# Mutating a minibinder against an AhpC/TSA family protein

The target is an AhpC/TSA family protein from Gammaproteobacteria.

Target sequence: MQLFKDLRNRFLFAVFVMFFALPVQAKDAYALPEFTQKSAQEWLNSKPLTKKDLLGKVTLVDFWTFDCWNCYRSFPWLHGVENKYKSKGFQIIGIHSPEFDHEKIHANIKAKIKQFKITNPVMVDNDMGYWRAMNNRYWPAYYIVDKKGRVRANYIGETHKNTAQANQIEATIEKLLAEK

Starting binder: MRLTALDVTEEDGRYVYRFRDEDGREYRVRVYAGIRRREIERVELDDDGDVLLYVRDGRQLVNVKHFRREHVER

Computed backbone of the complex, before any changes:
């Protein structure tokens, strides 16, 4: 219908002009680095995954460690995101990159995963190899990976339901789920 | 209470933050990943003994580290 497009053009153009800064996520996409741990011993809640296993899904890669207070306070929001989008082809993959010595102990990591009710796959990154491969700098950090295995956005810091950052992450997930 | 960031050094595969309060007491935190001293805009010691570390992101201060007191050495 050409006639209503003409009327919407002026309105939509004004909206686009007002939101020049909306594409804050318009940085270059890049291929997700391959997971650095291949042994079943280093994967919790799953068999070892490769980035090929992510194809066709939207993935949030979550850098965390179990004594990270900012990570802990973000878990209610993160569980909500998983519950909301899991049936739509979304998944979380946790990267447990230790901040302290006691966070390198597998028994401690397993106990905390159970305590925090984390059921998504977790790769144990005790040598910080994936932390470095992703050039990550903070806990928590969230990397949003599209269905073609490309990192499309990243976010840092404590995130709570109904905050600006939570809304941005969820909007990005929804956009990427709608892509082929 | 405000703390002064003295330095962030790399020792034996660790980053060691050193802070000082108004009375000259020093505080240390050892971690596997740290930021450079020049990135640190503000450091606070809260009433629970936790250390909060802030960086500048544009015009805003952002809390990027919250070290619980059991990880803060004196």
């Amino acid at each position: 219908m050409q006639l209503f497009k003409d009327l919407r053009n002026r309105f939509l153009f004004a909206v686009f002009v007002m939101f020049f800064a909306l594409p804050v996520q318009a940085k270059d996409a890049y291929a997700l680095p391959e997971f650095t741990q291949k042994s079943a011993q280093e994967w919790l809640n799953s068999k070892p995954l490769t980035k090929k296993d992510l194809l066709g899904k939207v993935t949030l890669v979550d850098f965390w460690t179990f004594d990270c207070w900012n990570c802990y306070r973000s878990f209610p929001w993160l569980h909500g995101v998983e519950n909301k989008y899991k049936s739509k082809g979304f998944q979380i993959i946790g990267i447990h990159s230790p901040e302290f010595d006691h966070e390198k102990i597998h028994a401690n990591i397993k106990a905390k995963i159970k305590q925090f009710k984390i059921t998504n796959p977790v790769m144990v990154d005790n040598d910080m190899g994936y932390w470095r491969a992703m050039n990550n700098r903070y806990w928590p950090a969230y990397y949003i990976v599209d269905k073609k295995g490309r990192v499309r956005a990243n976010y840092i810091g404590e995130t709570h339901k109904n905050t600006a950052q939570a809304n941005q992450i969820e909007a990005t997930i929804e956009k990427l789920l709608a892509e082929k | 209470m405000r703390l002064t960031a003295l330095d962030v050094t790399e020792e034996d595969g660790r980053y060691v933050y050193r802070f000082r309060d108004e009375d000259g007491r020093e505080y240390r935190v050892r971690v596997y990943a740290g930021i450079r001293r020049r990135e640190i805009e503000r450091v606070e010691l809260d009433d629970d003994g936790d250390v909060l570390l802030y960086v500048r992101d544009g015009r805003q201060l952002v809390n990027v580290k919250h070290f619980r007191r059991e990880h803060v050495e004196r």

Every structure and outcome here is a prediction, with no laboratory measurement of binding behind it.

## Asparagine 63 to aspartate, lysine 65 to glycine, phenylalanine 67 to glutamine

What happens when three residues in the binder's sixth strand change? Lys65 forms a salt bridge with the target's Glu99, while Asn63 and Phe67 only graze the target.

The candidate is computed to be strongly unfavorable and has no reliable binding pose. Losing the salt bridge is a plausible cause, though glycine also tends to destabilize strands.

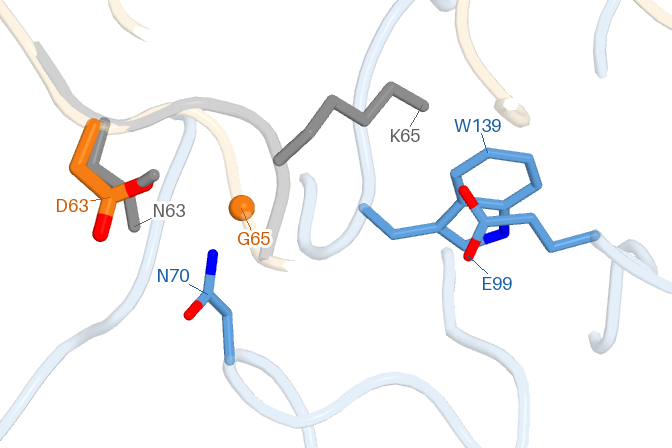
Lysine 65 to glycine and asparagine 63 to aspartate on the earlier pose, with old side chains gray, new ones orange, and target Asn70, Glu99 and Trp139 blue. Only one of the repeated predictions is pictured each time, with dashes for its possible hydrogen bonds; the text counts only contacts that most of the models share.

## Arginine 14 to glutamate, lysine 65 to glutamate, histidine 66 to isoleucine

The binder's Arg14, in strand two, pairs with target Asp101, as Lys65 does with target Glu99. His66 rests on target Trp69 and hydrogen-bonds to target Arg73. What if all three are replaced?

The computed effect is strongly unfavorable, and the binder cannot be placed with confidence. Two charge reversals probably turn attraction to this acidic patch into repulsion.

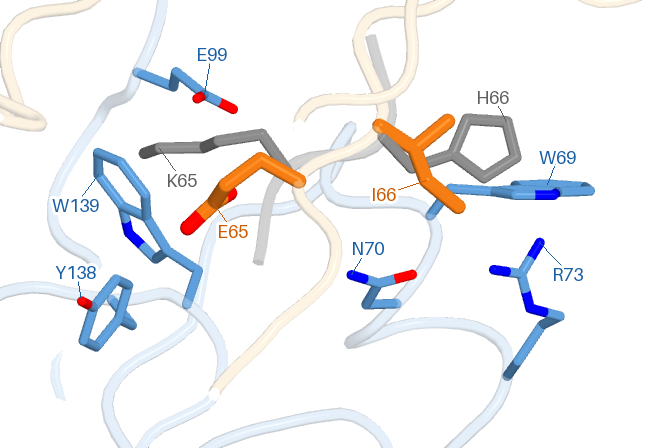
Lysine 65 to glutamate and histidine 66 to isoleucine on the earlier pose, near target Trp69, Arg73 and Glu99.

## Glycine 34 to asparagine

Does a side chain matter at Gly34, a binder loop residue with no consistent target contact?

This mutation is computed to be neutral, so the starting design remains the running best. Asn34 makes a backbone hydrogen bond to target Arg137, but this and a few contact changes elsewhere bring no net benefit.

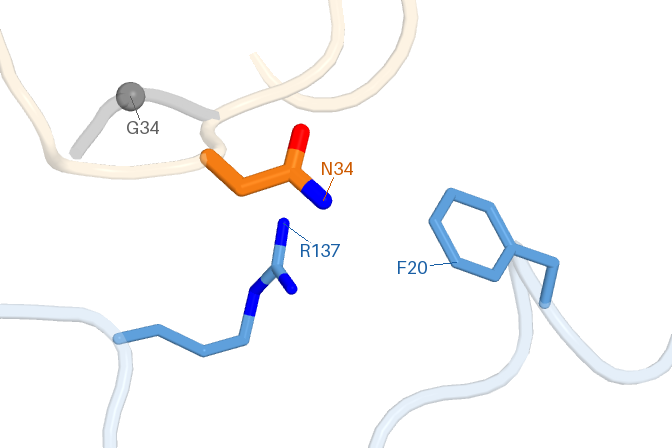
Glycine 34 to asparagine, with target Phe20 and Arg137.

## Alanine 33 to arginine, lysine 65 to leucine

In the same loop, Ala33 nestles against the target's Trp131 and Trp139. How does arginine fare there, with leucine replacing the salt-bridging Lys65?

Together they are computed to be unfavorable, and the pose is uncertain. Arginine may crowd the tryptophans, and leucine cannot pair with the charge of target Glu99.

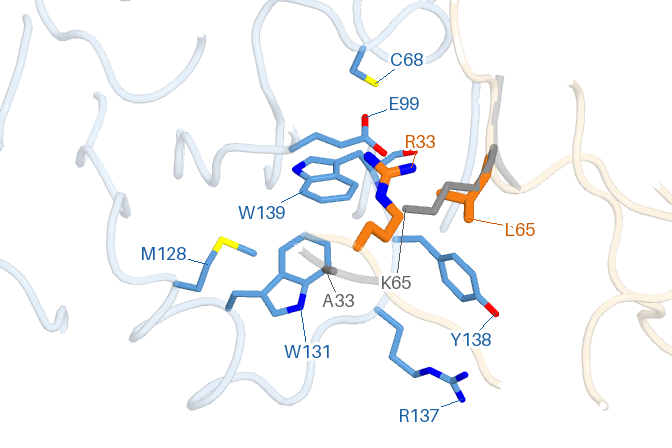
Alanine 33 to arginine and lysine 65 to leucine on the earlier pose, near target Glu99, Trp131 and Trp139.

## Lysine 65 to valine, arginine 68 to valine

What do valines do in place of Lys65, the partner of target Glu99, and Arg68, a loop residue lying against target Trp69?

They are computed to be strongly unfavorable, leaving no dependable pose. Valine presumably lacks both the reach and the charge these sites call for.

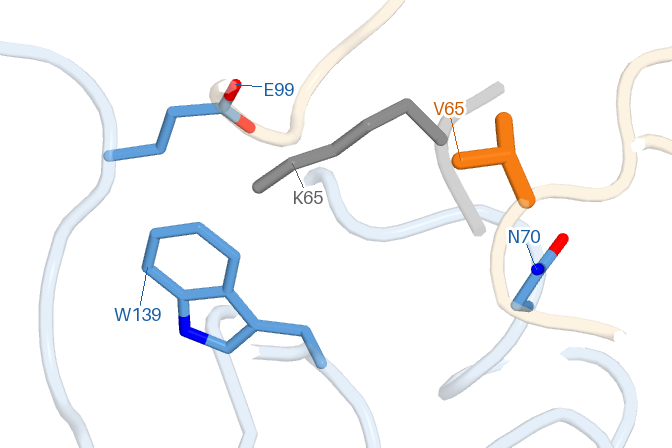
Lysine 65 to valine, with target Asn70, Glu99 and Trp139.

## Valine 29 to phenylalanine, glutamate 39 to tyrosine

Val29, in the binder's third strand, brushes target Phe100, and the loop residue Glu39 forms a salt bridge with target Arg137. Do aromatic rings suit these positions?

The pair is computed to make little difference and is not kept. Neither ring finds a steady contact, which suggests that this salt bridge is dispensable.

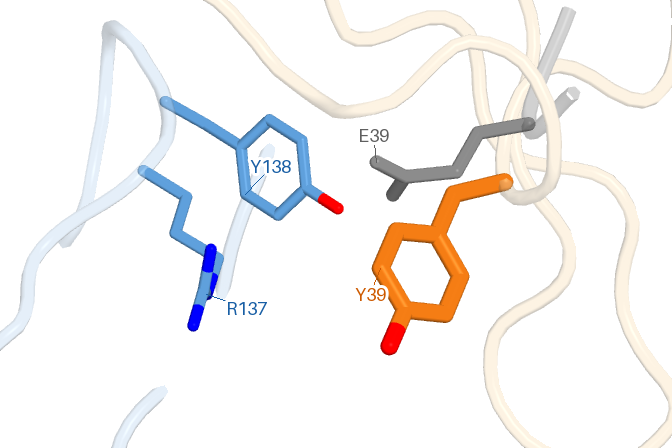
Glutamate 39 to tyrosine, with target Arg137 and Tyr138.

## Tyrosine 32 to glycine, histidine 71 to tryptophan

The binder's Tyr32 contacts the target's Pro98 through Asp101, plus Lys104 and Met128, while His71 leans on target Phe100. What if the first of these loop residues shrinks and the second grows?

The computed result is neutral, and the running best stands. Gly32 only skims target Glu99 and Phe100, and Trp71 keeps the ring contact. Tyrosine may contribute less than its many contacts suggest, or tryptophan and new contacts elsewhere may compensate.

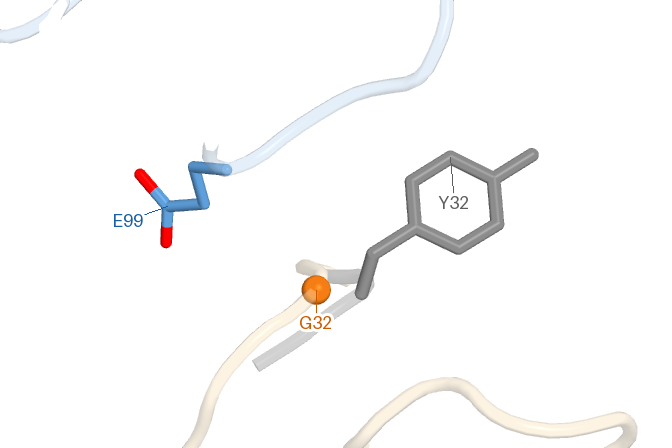
Tyrosine 32 to glycine, with target Glu99.

## Isoleucine 35 to lysine, asparagine 63 to glutamine, lysine 65 to leucine

The binder's loop residue Ile35 lightly touches target Arg137 and Tyr138, and Asn63 grazes target Asn70. What comes of changing them along with the salt-bridging Lys65?

This combination is computed to be strongly unfavorable, with no trustworthy pose. Losing Lys65 is again the likely culprit, although a new lysine near target Arg137 could add repulsion.

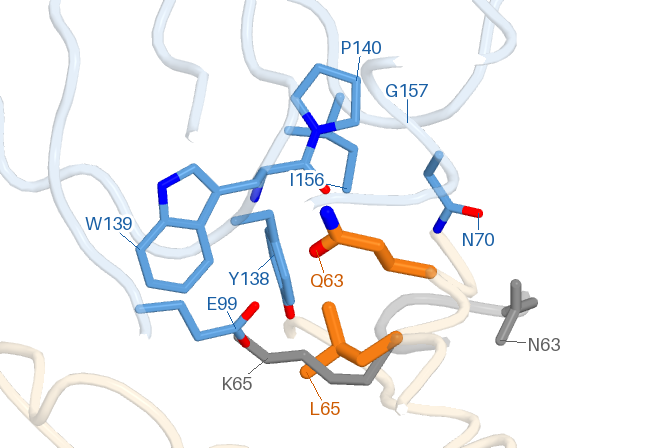
Asparagine 63 to glutamine and lysine 65 to leucine on the earlier pose, near target Asn70, Glu99 and Trp139.

## Glutamate 39 to methionine

What happens when Glu39, the binder's partner for target Arg137, is replaced on its own?

The swap is computed to be neutral and is set aside. Met39 makes only glancing contact with target Tyr138, further evidence that the salt bridge adds little.

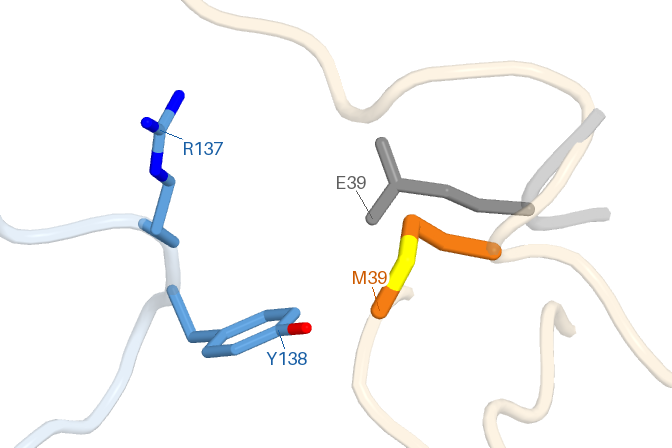
Glutamate 39 to methionine, with target Arg137 and Tyr138.

## Valine 31 to serine, glutamine 60 to glutamate

Val31, in the binder's third strand, sits against target Glu99 and Phe100, while Gln60, in the sixth, has no stable contact. How do more polar residues fare?

The candidate is computed to be favorable and becomes the running best. Ser31 hydrogen-bonds to target Glu99, and the binder shifts, giving up some packing on target Pro98 and Tyr138. A hydroxyl probably suits the carboxylate better than valine does. Glu60 finds no steady partner, but its contribution cannot be ruled out.

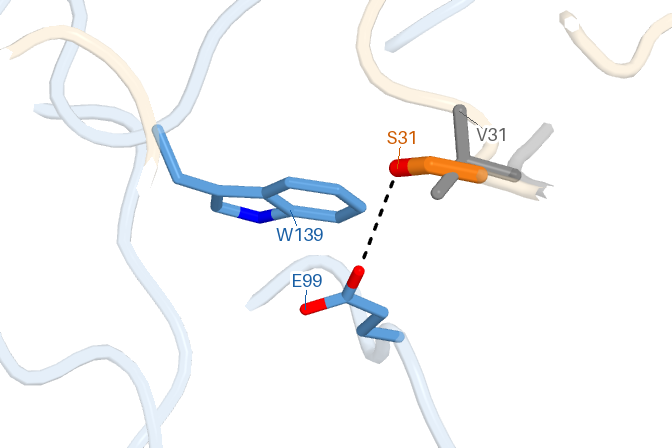
Valine 31 to serine, with target Glu99 and Trp139.

## Glycine 34 to tyrosine, histidine 66 to isoleucine, histidine 71 to isoleucine

The binder's Gly34 now grazes target Arg137, while His66 and His71 rest on target Trp69 and Phe100, respectively. What do more hydrophobic side chains bring?

Their effect is computed to be unfavorable. None packs firmly, and the binder moves, gaining other contacts but losing the bonds from Ser31 and Lys65 to target Glu99. Flat histidine rings may fit the target's aromatics better than branched isoleucines do.

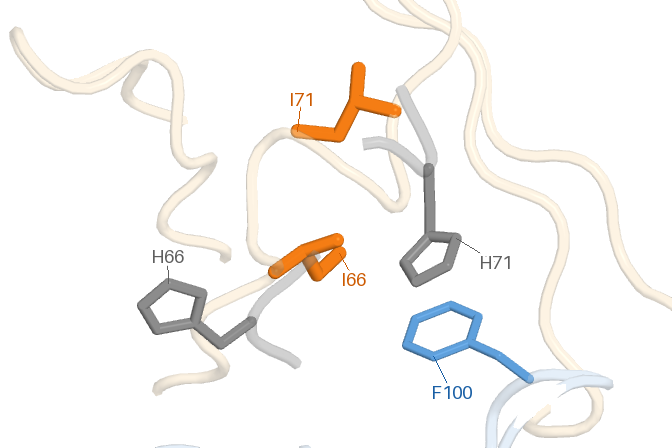
Histidines 66 and 71 to isoleucine, with target Phe100.

## Tyrosine 32 to lysine

In the running best, Tyr32 retains only faint contact with target Glu99. What does lysine do there?

This single mutation is computed to be strongly favorable and is carried forward. The pose changes, with Lys32 hydrogen-bonding to the backbone of target Pro98 and lying against target Trp139. Lysine seems to supply both a hydrocarbon stem for the ring and a positive tip suited to the acidic surroundings.

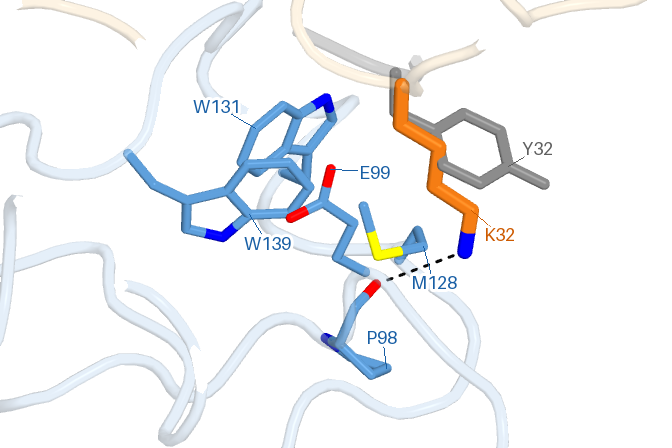
Tyrosine 32 to lysine, with target Pro98, Glu99 and Trp139.

## Aspartate 57 to glutamate

Asp57, in the binder's fifth strand, just reaches target Gln165 and Gln168. Does a longer acid change anything?

The computed outcome is essentially unchanged, so aspartate stays. Binder Val64 gains packing on target Tyr138, but Glu57 merely brushes target Ile156 and Gln165, probably too lightly to matter.

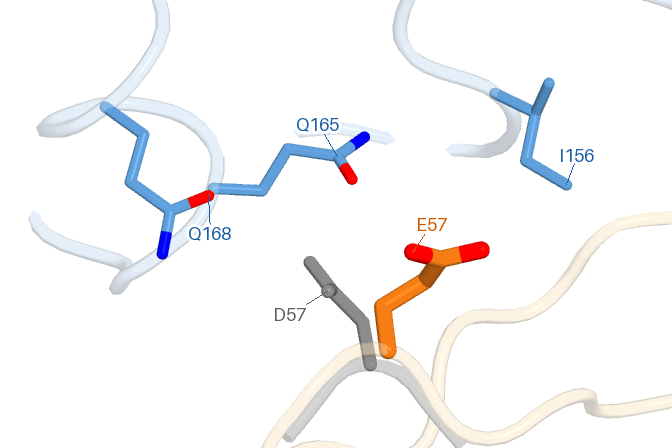
Aspartate 57 to glutamate, with target Ile156, Gln165 and Gln168.

## Glycine 34 to asparagine, valine 55 to methionine, valine 72 to isoleucine

The binder's Gly34 now hydrogen-bonds to target Arg137 through its backbone. Val55, in strand five, grazes target Ile156, and the loop residue Val72 has no steady contact. What if all three grow?

The trio is computed to be favorable and joins the running best. Asn34 keeps the backbone bonds and packs against target Arg137, Met55 settles on target Tyr138 and Ile156, and Ile72 remains unengaged. Methionine's reach onto this hydrophobic surface is a likely explanation, since Asn34 alone is neutral in the starting design, but asparagine could matter more in this pose.

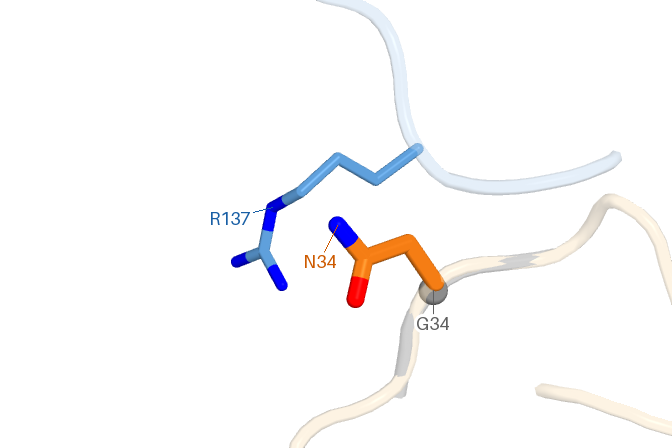
Glycine 34 to asparagine, with target Arg137.

## Threonine 4 to glutamate, histidine 71 to glutamate

How do acids fare at Thr4, which makes no steady contact from the binder's first strand, and at His71, which lies on target Phe100?

They are computed to be unfavorable and are dropped. Glu71 scarcely reaches the phenylalanine, and bonds elsewhere to target Asp67, Arg73 and Ala164 disappear. A carboxylate is probably a poor substitute for a ring here.

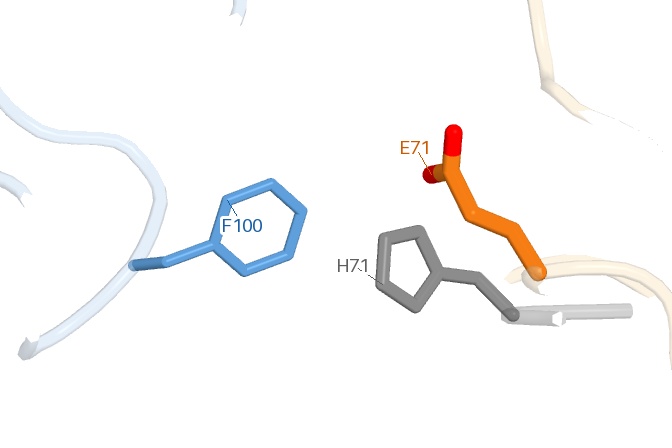
Histidine 71 to glutamate, with target Phe100.

## Aspartate 57 to valine, glycine 58 to aspartate

The binder's Asp57 skims target Gln165 and Gln168, and Gly58, in the adjoining loop, has no regular contact. What if the acid moves along by one position?

The move is computed to be neutral and is not adopted. Val57 packs against target Ile156 and Asp58 hydrogen-bonds to target Gln168, so the contacts alone do not explain the lack of gain.

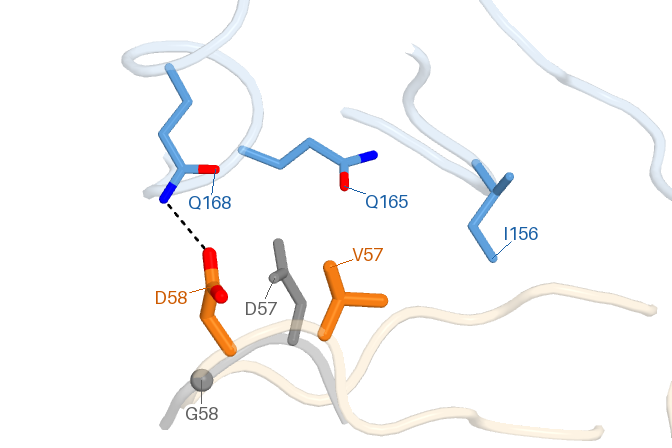
Aspartate 57 to valine and glycine 58 to aspartate, with target Ile156, Gln165 and Gln168.

## What this target wants from a binder

The overall best design carries Ser31, Lys32, Asn34, Met55, Glu60 and Ile72, and is computed to be far more favorable than the start, with a confidently predicted interface.

Final sequence: MRLTALDVTEEDGRYVYRFRDEDGREYRVRSKANIRRREIERVELDDDGDVLLYMRDGRELVNVKHFRREHIER

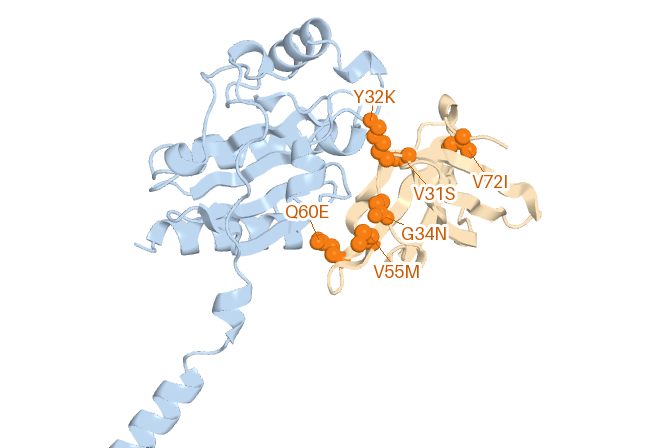
The final complex, with the target pale blue, the binder pale orange, and side chains that differ from the start as orange spheres.

The predictions favor positive charges and hydrogen-bond donors around the target's Pro98 and Glu99. On the binder, Lys32 is the clearest case, a large gain from one mutation once Ser31 and Glu60 are present. Ser31 offers a small hydroxyl and Lys65 a salt bridge. Every candidate lacking Lys65 fares worse, although none changes it alone.

Around that center, the models favor rings at binder positions 66 and 71, facing target Trp69 and Phe100, a small residue at 33 against target Trp139, and a long hydrophobic side chain at 55 for target Tyr138 and Ile156. These preferences are inferred from combined mutations. Binder position 34 holds target Arg137 largely through its backbone, while 39 and 57 tolerate the replacements tried.

The predictions argue against removing or reversing the charge at binder position 65, crowding position 33, or trading the rings at 66 and 71 for branched or acidic side chains.